# Editing a nanobody against DsbD 2

The target is the thioredoxin domain of thiol:disulfide interchange protein DsbD 2 from Pseudomonas aeruginosa.

Target sequence: LQVYAAANRGATPTASAHEAFLTVSQPAELDRQLAAAKAEGQWVLLDYYADWCVSCRIMEKQVFAKPDVLAALQGVRLLRLDVTADNAASRELLHRYQVPGPPSLIWIGPEGEERRARRLTGEVDAGGFLAHWQATRE

Starting nanobody, numbered sequentially along the chain: QWQLVESGGGLVQAGGSLRLSCTASGFTFSSVISGWYRQTAGNEREWVAFIYTDGSTIYADSVKGRFTISRDNAKNTVYLQMNSLKPEDTAVYYCAAIDKRRGNRFHWGQGTPVTVSS

A model of the two together, with the target as the first chain:
């Protein structure tokens, strides 16, 4: 008998416990999201993600699920660029910002321009991420 | 358009229990991250408990083992069961839901006051 906090009544759970991010797998949807963010003067955080990316899953649990991090990111448009599948759409998403693969975190300022110097490609803990965001927003 | 209405607050003696409810309109709790905050006089709001779309939960250390957050999708309602209440739990309790399509905007209820007397 497995011990888990199981409620196995009727529903098929498909959602991640830390779904603050809008998942984007198509370049046209990325275009729409970036345009909407710019029109509203929002910062954008792009999270290049794949199901096979261990660091991505660690970051989900240890950083992006934390209530303090979610509160600090209020007003930021959070986009997960899902490149799990090796197809033309994924390759175009990676090419857009010349990203070799997940994990990669990319900041787009409210004016629509990437803060190229502020990319994160390694794991950080929640405190490190918060310090990084504070420094990025100036 | 998004509305959250809290209820269930009141006066209770230390050691007692209360169940707070938050009913939503304009969205479904099953599709968003939501939770409870509380605020004492002269302080900023602090998070108490969150529930995620898959039903998983997280609690502030000060309430672990005493408070339970749950969701009833049929009633579009989130609950906070508060047991073994202490005077330091006295606060206005706020329900919150996160709108990820609006830049992770937090939407708040009106608040429901809880007073725990010694």
């Amino acid at each position: 008998l497995q011990v888990y906090a199981a409620a196995n009544r009727g529903a098929t759970p498909t959602a991640s416990a830390h779904e603050a991010f809008l998942t984007v797998s198509q370049p046209a949807e990325l275009d729409r999201q970036l345009a909407a963010a710019k029109a509203e003067g929002q910062w954008v955080l792009l999270d290049y993600y794949a199901d096979w990316c261990v660091s991505c899953r660690i970051m989900e649990k240890q950083v992006f699920a934390k209530p303090d991090v979610l509160a600090a990111l209020q007003g930021v448009r959070l986009l997960r660029l899902d490149v799990t599948a090796d197809n033309a759409a994924s390759r175009e998403l990676l090419h857009r910002y010349q990203v070799p693969g997940p994990p990669s975190l990319i900041w787009i300022g409210p004016e629509g321009e990437e803060r190229r110097a502020r990319r994160l490609t390694g794991e950080v803990d929640a405190g490190g991420f918060l310090a990084h965001w504070q420094a990025t927003r100036e | 358009q998004w509305q959250l209405v809290e209820s269930g607050g009141g006066l209770v003696q230390a050691g007692g229990s209360l169940r707070l409810s938050c009913t939503a309109s304009g969205f479904t709790f099953s599709s968003v991250i939501s939770g409870w905050y509380r605020q004492t006089a002269g302080n900023e709001r602090e998070w108490v408990a969150f529930i995620y779309t898959d039903g998983s939960t997280i609690y502030a250390d000060s309430v672990k083992g005493r408070f339970t957050i749950s969701r009833d999708n049929a009633k579009n309602t989130v609950y906070l069961q508060m047991n073994s209440l202490k005077p330091e739990d006295t606060a206005v309790y706020y329900c919150a839901a996160i709108d990820k399509r609006r830049g992770n905007r937090f939407h708040w209820g009106q608040g429901t006051p809880v007073t725990v007397s010694s």

All structures and outcomes here are computed rather than measured, so real binding may differ.

## T53N+K100R

Q: I only have budget for variants that improve binding. Does T53N+K100R qualify?

A: It doesn't; predicted binding falls far below the starting design, our baseline. In CDR2, T53 packs against and hydrogen-bonds to target E19, while K100 in CDR3 rests on target A20 and L22. Both edits look conservative, but the variant cannot be placed reliably, leaving the cause unclear.

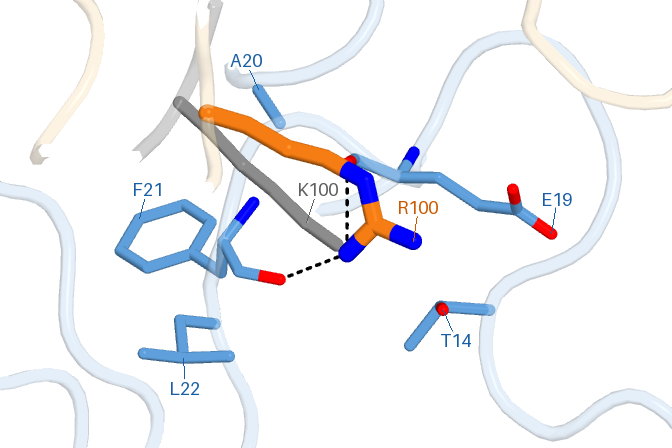
K100R near target E19, A20 and L22, with the old side chain gray, the new one orange and target residues blue. Throughout, dashed lines are the polar contacts of just the one model drawn; only those that persist from model to model count as bonds in the text.

## Y52M+F106L

Q: If I introduce Y52M+F106L, does binding go down?

A: Yes, it is predicted to drop sharply. Y52 in CDR2 hydrogen-bonds to the target's A65 backbone, and F106 in CDR3 covers target L70, A71 and Q74. Methionine lacks the hydroxyl and leucine offers less surface, which may be why no convincing complex emerges.

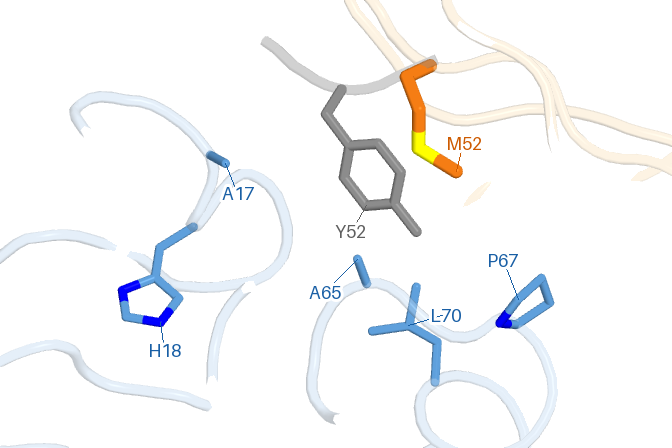
Y52M beside target A65, P67 and L70.

## F50G+Y52N

Q: Does F50G+Y52N leave affinity intact?

A: No, predicted affinity plunges. F50 in CDR2 lies against target P67, a favorable pairing of aromatic ring and proline. Glycine removes that side chain, and asparagine may be too short to reach target A65, though the variant's placement is uncertain.

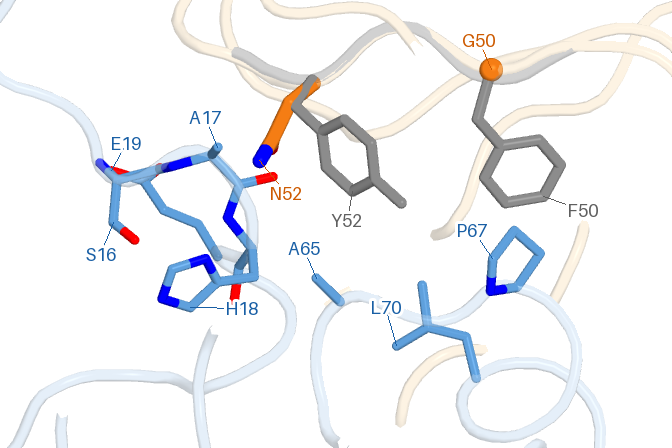
F50G+Y52N overlaid on the baseline pose, near target A65 and P67.

## Y52L+T53A

Q: Does Y52L+T53A earn a place in a budget reserved for better binding?

A: It doesn't; computed binding is much weaker, with no dependable pose. Neither new side chain can form hydrogen bonds, so the links to target A65 and E19 probably disappear together.

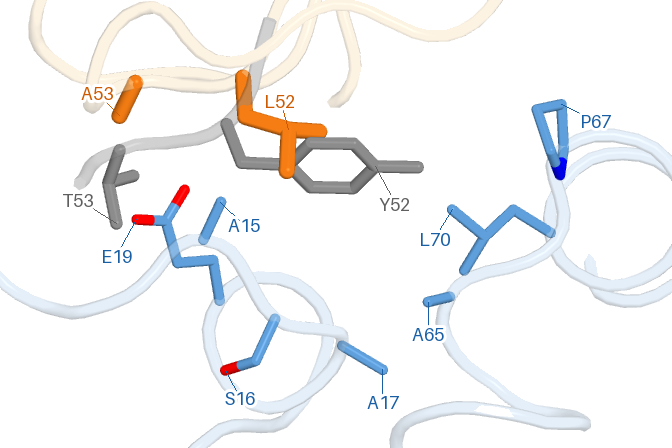
Y52L+T53A near target E19 and A65.

## F50L+T53H

Q: So if I make F50L+T53H, does binding go down?

A: Yes, it drops steeply in the prediction. Binder L50 still meets target P67, while H53 trades target E19 for hydrogen bonds to the target backbone at S16 and A17. In CDR3, N104 gains a backbone bond to target G75, and F106 loses its bond to target Q74. The gains apparently fail to cover the losses.

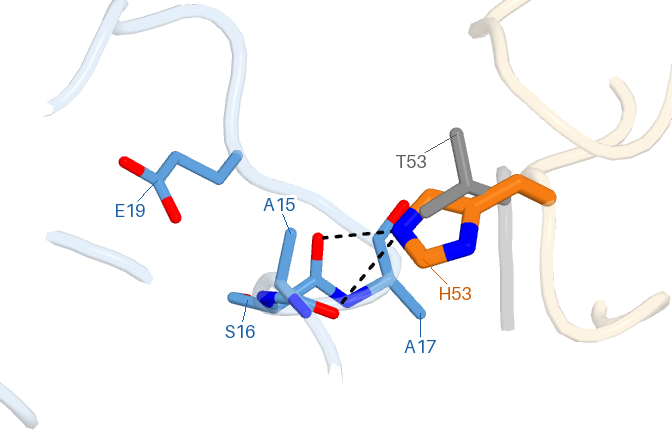
T53H beside target S16, A17 and E19.

## I98E+R105Y

Q: Does affinity survive I98E+R105Y intact?

A: No, expected affinity falls heavily, and the binding geometry is unresolved. In the baseline's CDR3, I98 sits against target L70 and R105 only grazes target Q74. Burying a charge against leucine is plausibly costly, although R105Y may contribute.

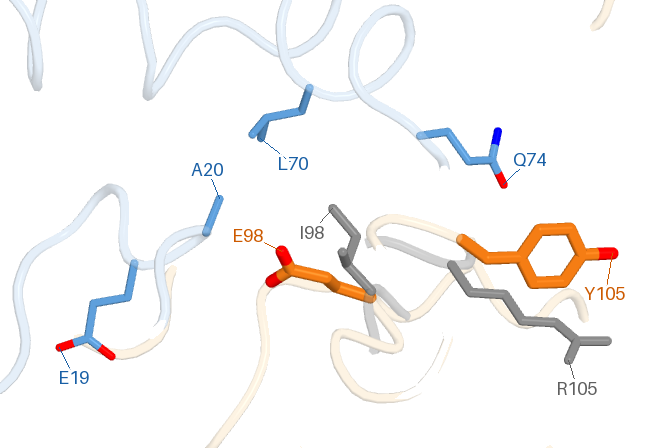
I98E+R105Y overlaid on the baseline pose, near target L70 and Q74.

## D54S+F106D

Q: I can only fund improvements. Does D54S+F106D qualify?

A: It doesn't; predicted binding is far weaker, with no reliable placement. D54 in CDR2 merely brushes target S16. Suspicion therefore falls on F106D, which swaps a ring suited to target L70 and A71 for a short, charged side chain, but neither edit is tested alone.

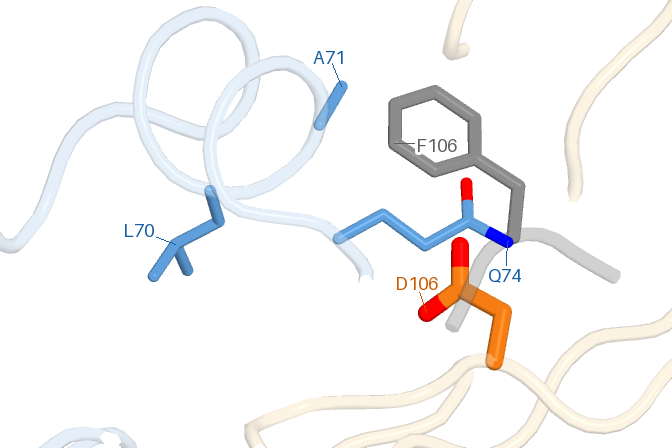
F106D beside target L70, A71 and Q74.

## F50G+K100I

Q: If I try F50G+K100I, does binding go down?

A: Yes, modelled binding drops a long way, and the complex becomes uncertain. The ring facing target P67 is gone again, and branched isoleucine may not follow lysine's long reach across target A20 and L22.

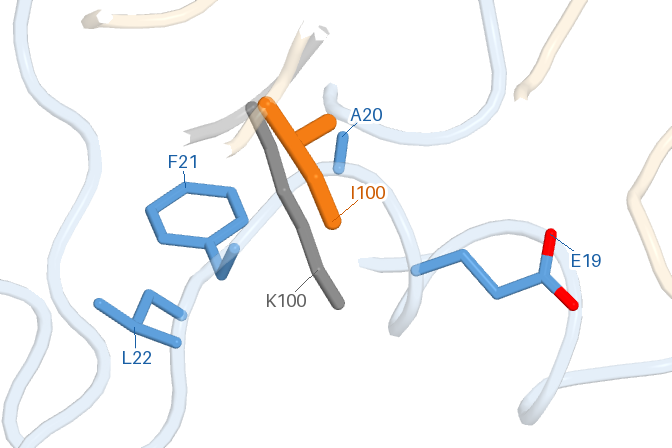
K100I near target A20 and L22.

## K100M+G103E

Q: Does K100M+G103E preserve affinity?

A: No, predicted affinity drops severely, with no trustworthy pose. G103 in CDR3 pairs its backbone with target strand residues G75 and V76, and adding a side chain could crowd that approach. Methionine keeps much of the reach of binder K100 but loses its charge.

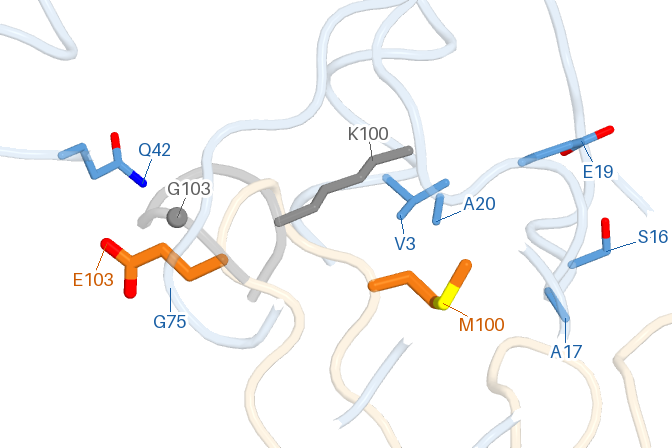
K100M+G103E with target A20, Q42 and G75.

## F50M+S56I

Q: With money only for tighter binders, does F50M+S56I make the cut?

A: It doesn't; predicted binding goes down. Binder M50 keeps contact with target P67, I56 in CDR2 picks up a glancing touch on target A11, and binder N104 adds a backbone bond to target G75. Flexible methionine may fit proline less well than a flat ring, but the contacts don't clearly explain the decline.

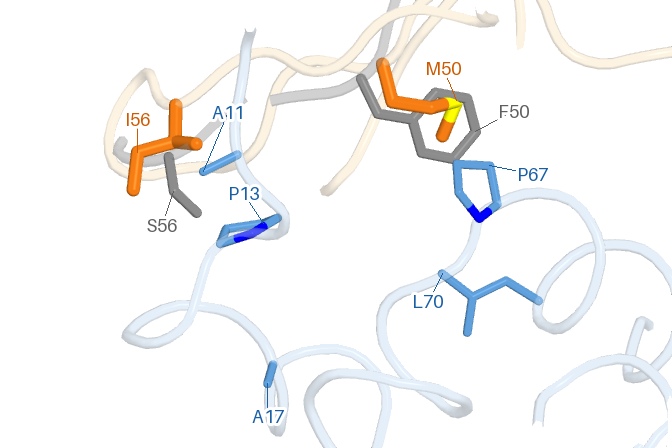
F50M+S56I near target A11 and P67.

## S56T+N104H

Q: If I introduce S56T+N104H, does binding go down?

A: Yes, it is expected to drop. Binder N104 touches target L78, whereas H104 also reaches target L70 and L73 and hydrogen-bonds to the L70 and G75 backbones. Binder T56 skims target S16, and binder R105 gains a salt bridge to target E40. However, binder D54 now sits close to target E19, and repulsion between these acids may outweigh the gains.

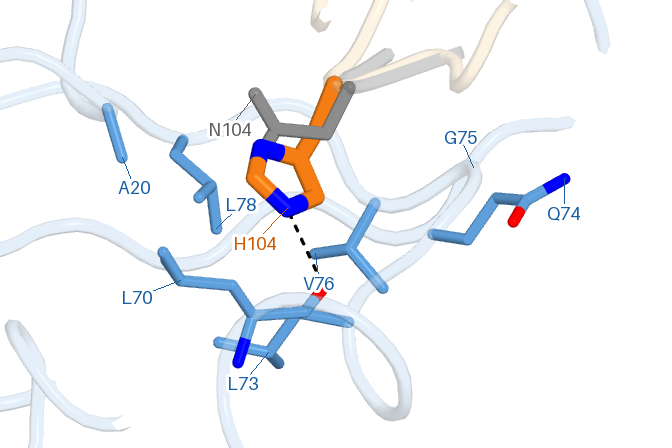
N104H among target L70, L73, G75 and L78.

## Y52F+F106I

Q: Does Y52F+F106I leave affinity intact?

A: No, computed affinity falls sharply, and no clear binding mode emerges. Binder F52 keeps the ring but lacks the hydroxyl for bonding to target A65, while I106 gives up the ring facing target L70 and A71. Either loss could matter.

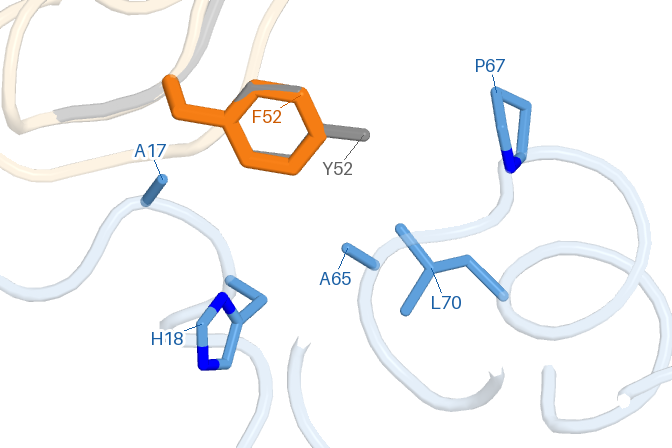
Y52F overlaid on the baseline pose, near target H18 and A65.

## T53R+T57N

Q: My budget covers only gains in binding. Does T53R+T57N qualify?

A: It qualifies; predicted binding goes up, and this variant becomes the baseline. Where T53 held target E19, R53 lies against target A17 and hydrogen-bonds to the A17 and E19 backbones. Binder Y52 gains packing against target A65, and binder S56 bonds to target H18, although binder I33 and K100 lose contact with target E19 and A20, respectively.

N57 in CDR2, like the threonine before it, makes no lasting contact. Arginine, long and rich in hydrogen-bond donors, is the likelier contributor, but the edits are not separated.

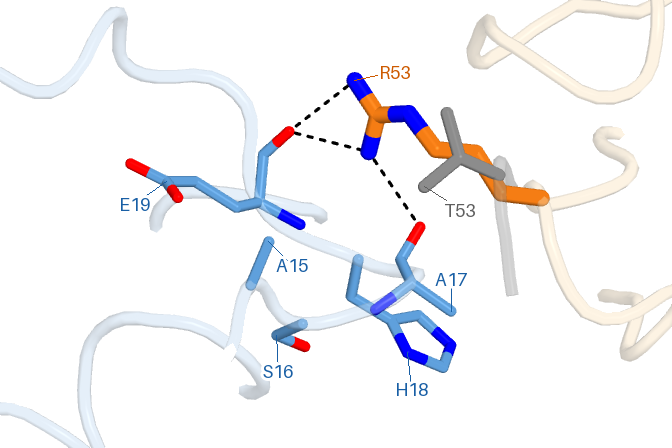
T53R beside target A17, H18 and E19.

## D54S+N104I

Q: So if I add D54S+N104I, does binding go down?

A: No, predicted binding rises greatly, and both edits join the baseline. Binder N104 was hydrogen-bonding to the target backbone at L70, L73 and G75 and touching L78. With the pose shifted, I104 nestles against target L73, Q74 and L78 and pairs its backbone with G75 and V76. A nonpolar side chain plausibly suits those leucines better.

Binder position 54 exchanges packing on target A17 for a backbone hydrogen bond to target E19, and sheds a charge that could repel it. Binder I33 now contacts target E19 and A20, Y52 moves from target H18 to E19, and R53 releases its bonds to target A17. Both edits may help.

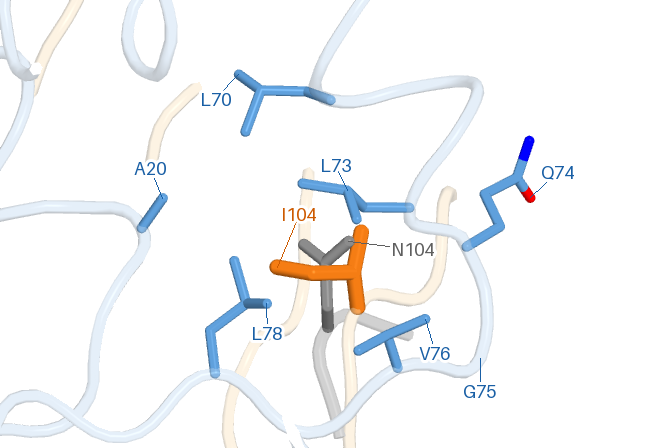
N104I among target L73, G75, V76 and L78.

## I33R+Y52V

Q: Is affinity intact after I33R+Y52V?

A: No, modelled affinity drops steeply, with no credible pose. I33 in CDR1 fits against target E19 and A20, where arginine may be too bulky despite its complementary charge. Valine cannot reproduce the hydrogen bond from binder Y52 to target A65.

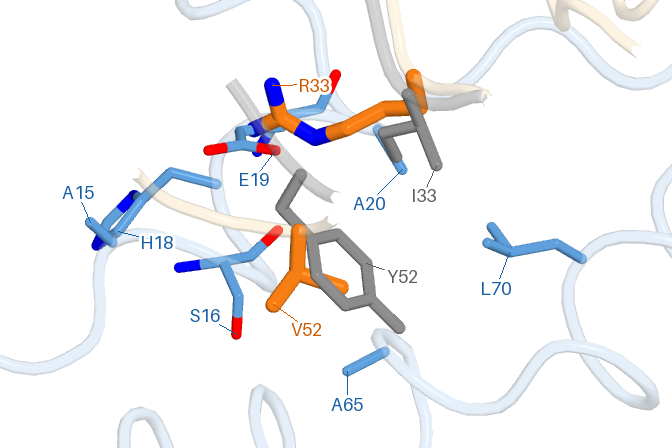
I33R+Y52V overlaid on the baseline pose, near target E19, A20 and A65.

## R53T+I104N

Q: If I pay only for stronger binding, does R53T+I104N qualify?

A: It doesn't; predicted binding falls far below the baseline. Binder T53 again bonds to target E19, and N104 to the target's L70 and L73 backbones. Pairing with target G75 and V76 slips back from binder position 104 to G103. Binder R101 gains contact with target L22, but R102 loses its salt bridge to target E40 and backbone bond to target Q42. Since S54 and N57 remain in the binder, at least one of R53 and I104 matters.

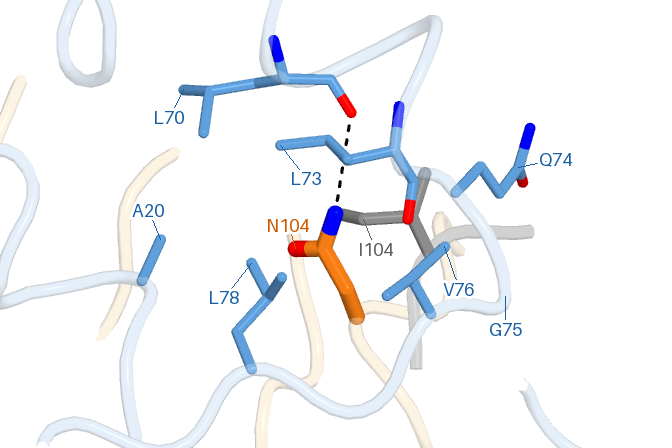
I104N near target L70, L73, G75 and L78.

## What this target wants

The best design carries T53R+D54S+T57N+N104I. It has a confidently modelled interface and is predicted to bind far better than the start.

Final sequence: QWQLVESGGGLVQAGGSLRLSCTASGFTFSSVISGWYRQTAGNEREWVAFIYRSGSNIYADSVKGRFTISRDNAKNTVYLQMNSLKPEDTAVYYCAAIDKRRGIRFHWGQGTPVTVSS

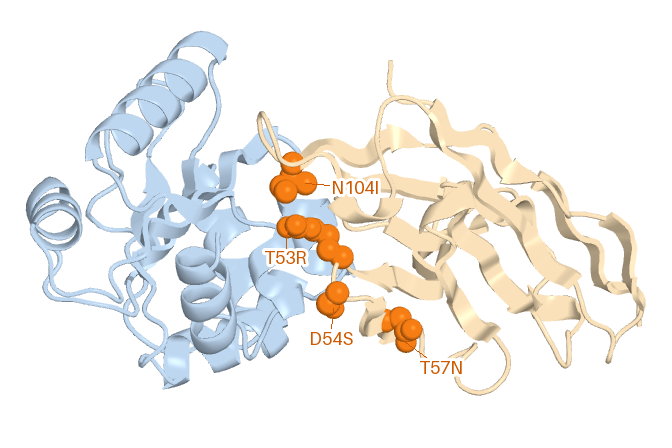
The final complex, with the target pale blue, the binder pale orange and the side chains changed by T53R+D54S+T57N+N104I as orange spheres.

The predictions favor a CDR3 that covers the target's L70, A71, L73 and L78 with nonpolar side chains: I98, I104 and aromatic F106. Its backbone pairs with target G75 and V76, while long, basic K100 and R102 reach the target's E19 to L22 stretch and E40, respectively.

In CDR2, they favor aromatic F50 on target P67, supported by binder W47 and I58, and a tyrosine at 52 whose hydroxyl can reach target A65. Around target E19, the preferred combination is nonpolar I33, long, basic R53 and small, neutral S54.

The predictions argue against stripping the rings from binder positions 50, 52 and 106, putting acids at 98, 103 or 106, or bringing a negative charge close to target E19. Because every variant carries a pair of edits, these preferences at single positions remain inferences.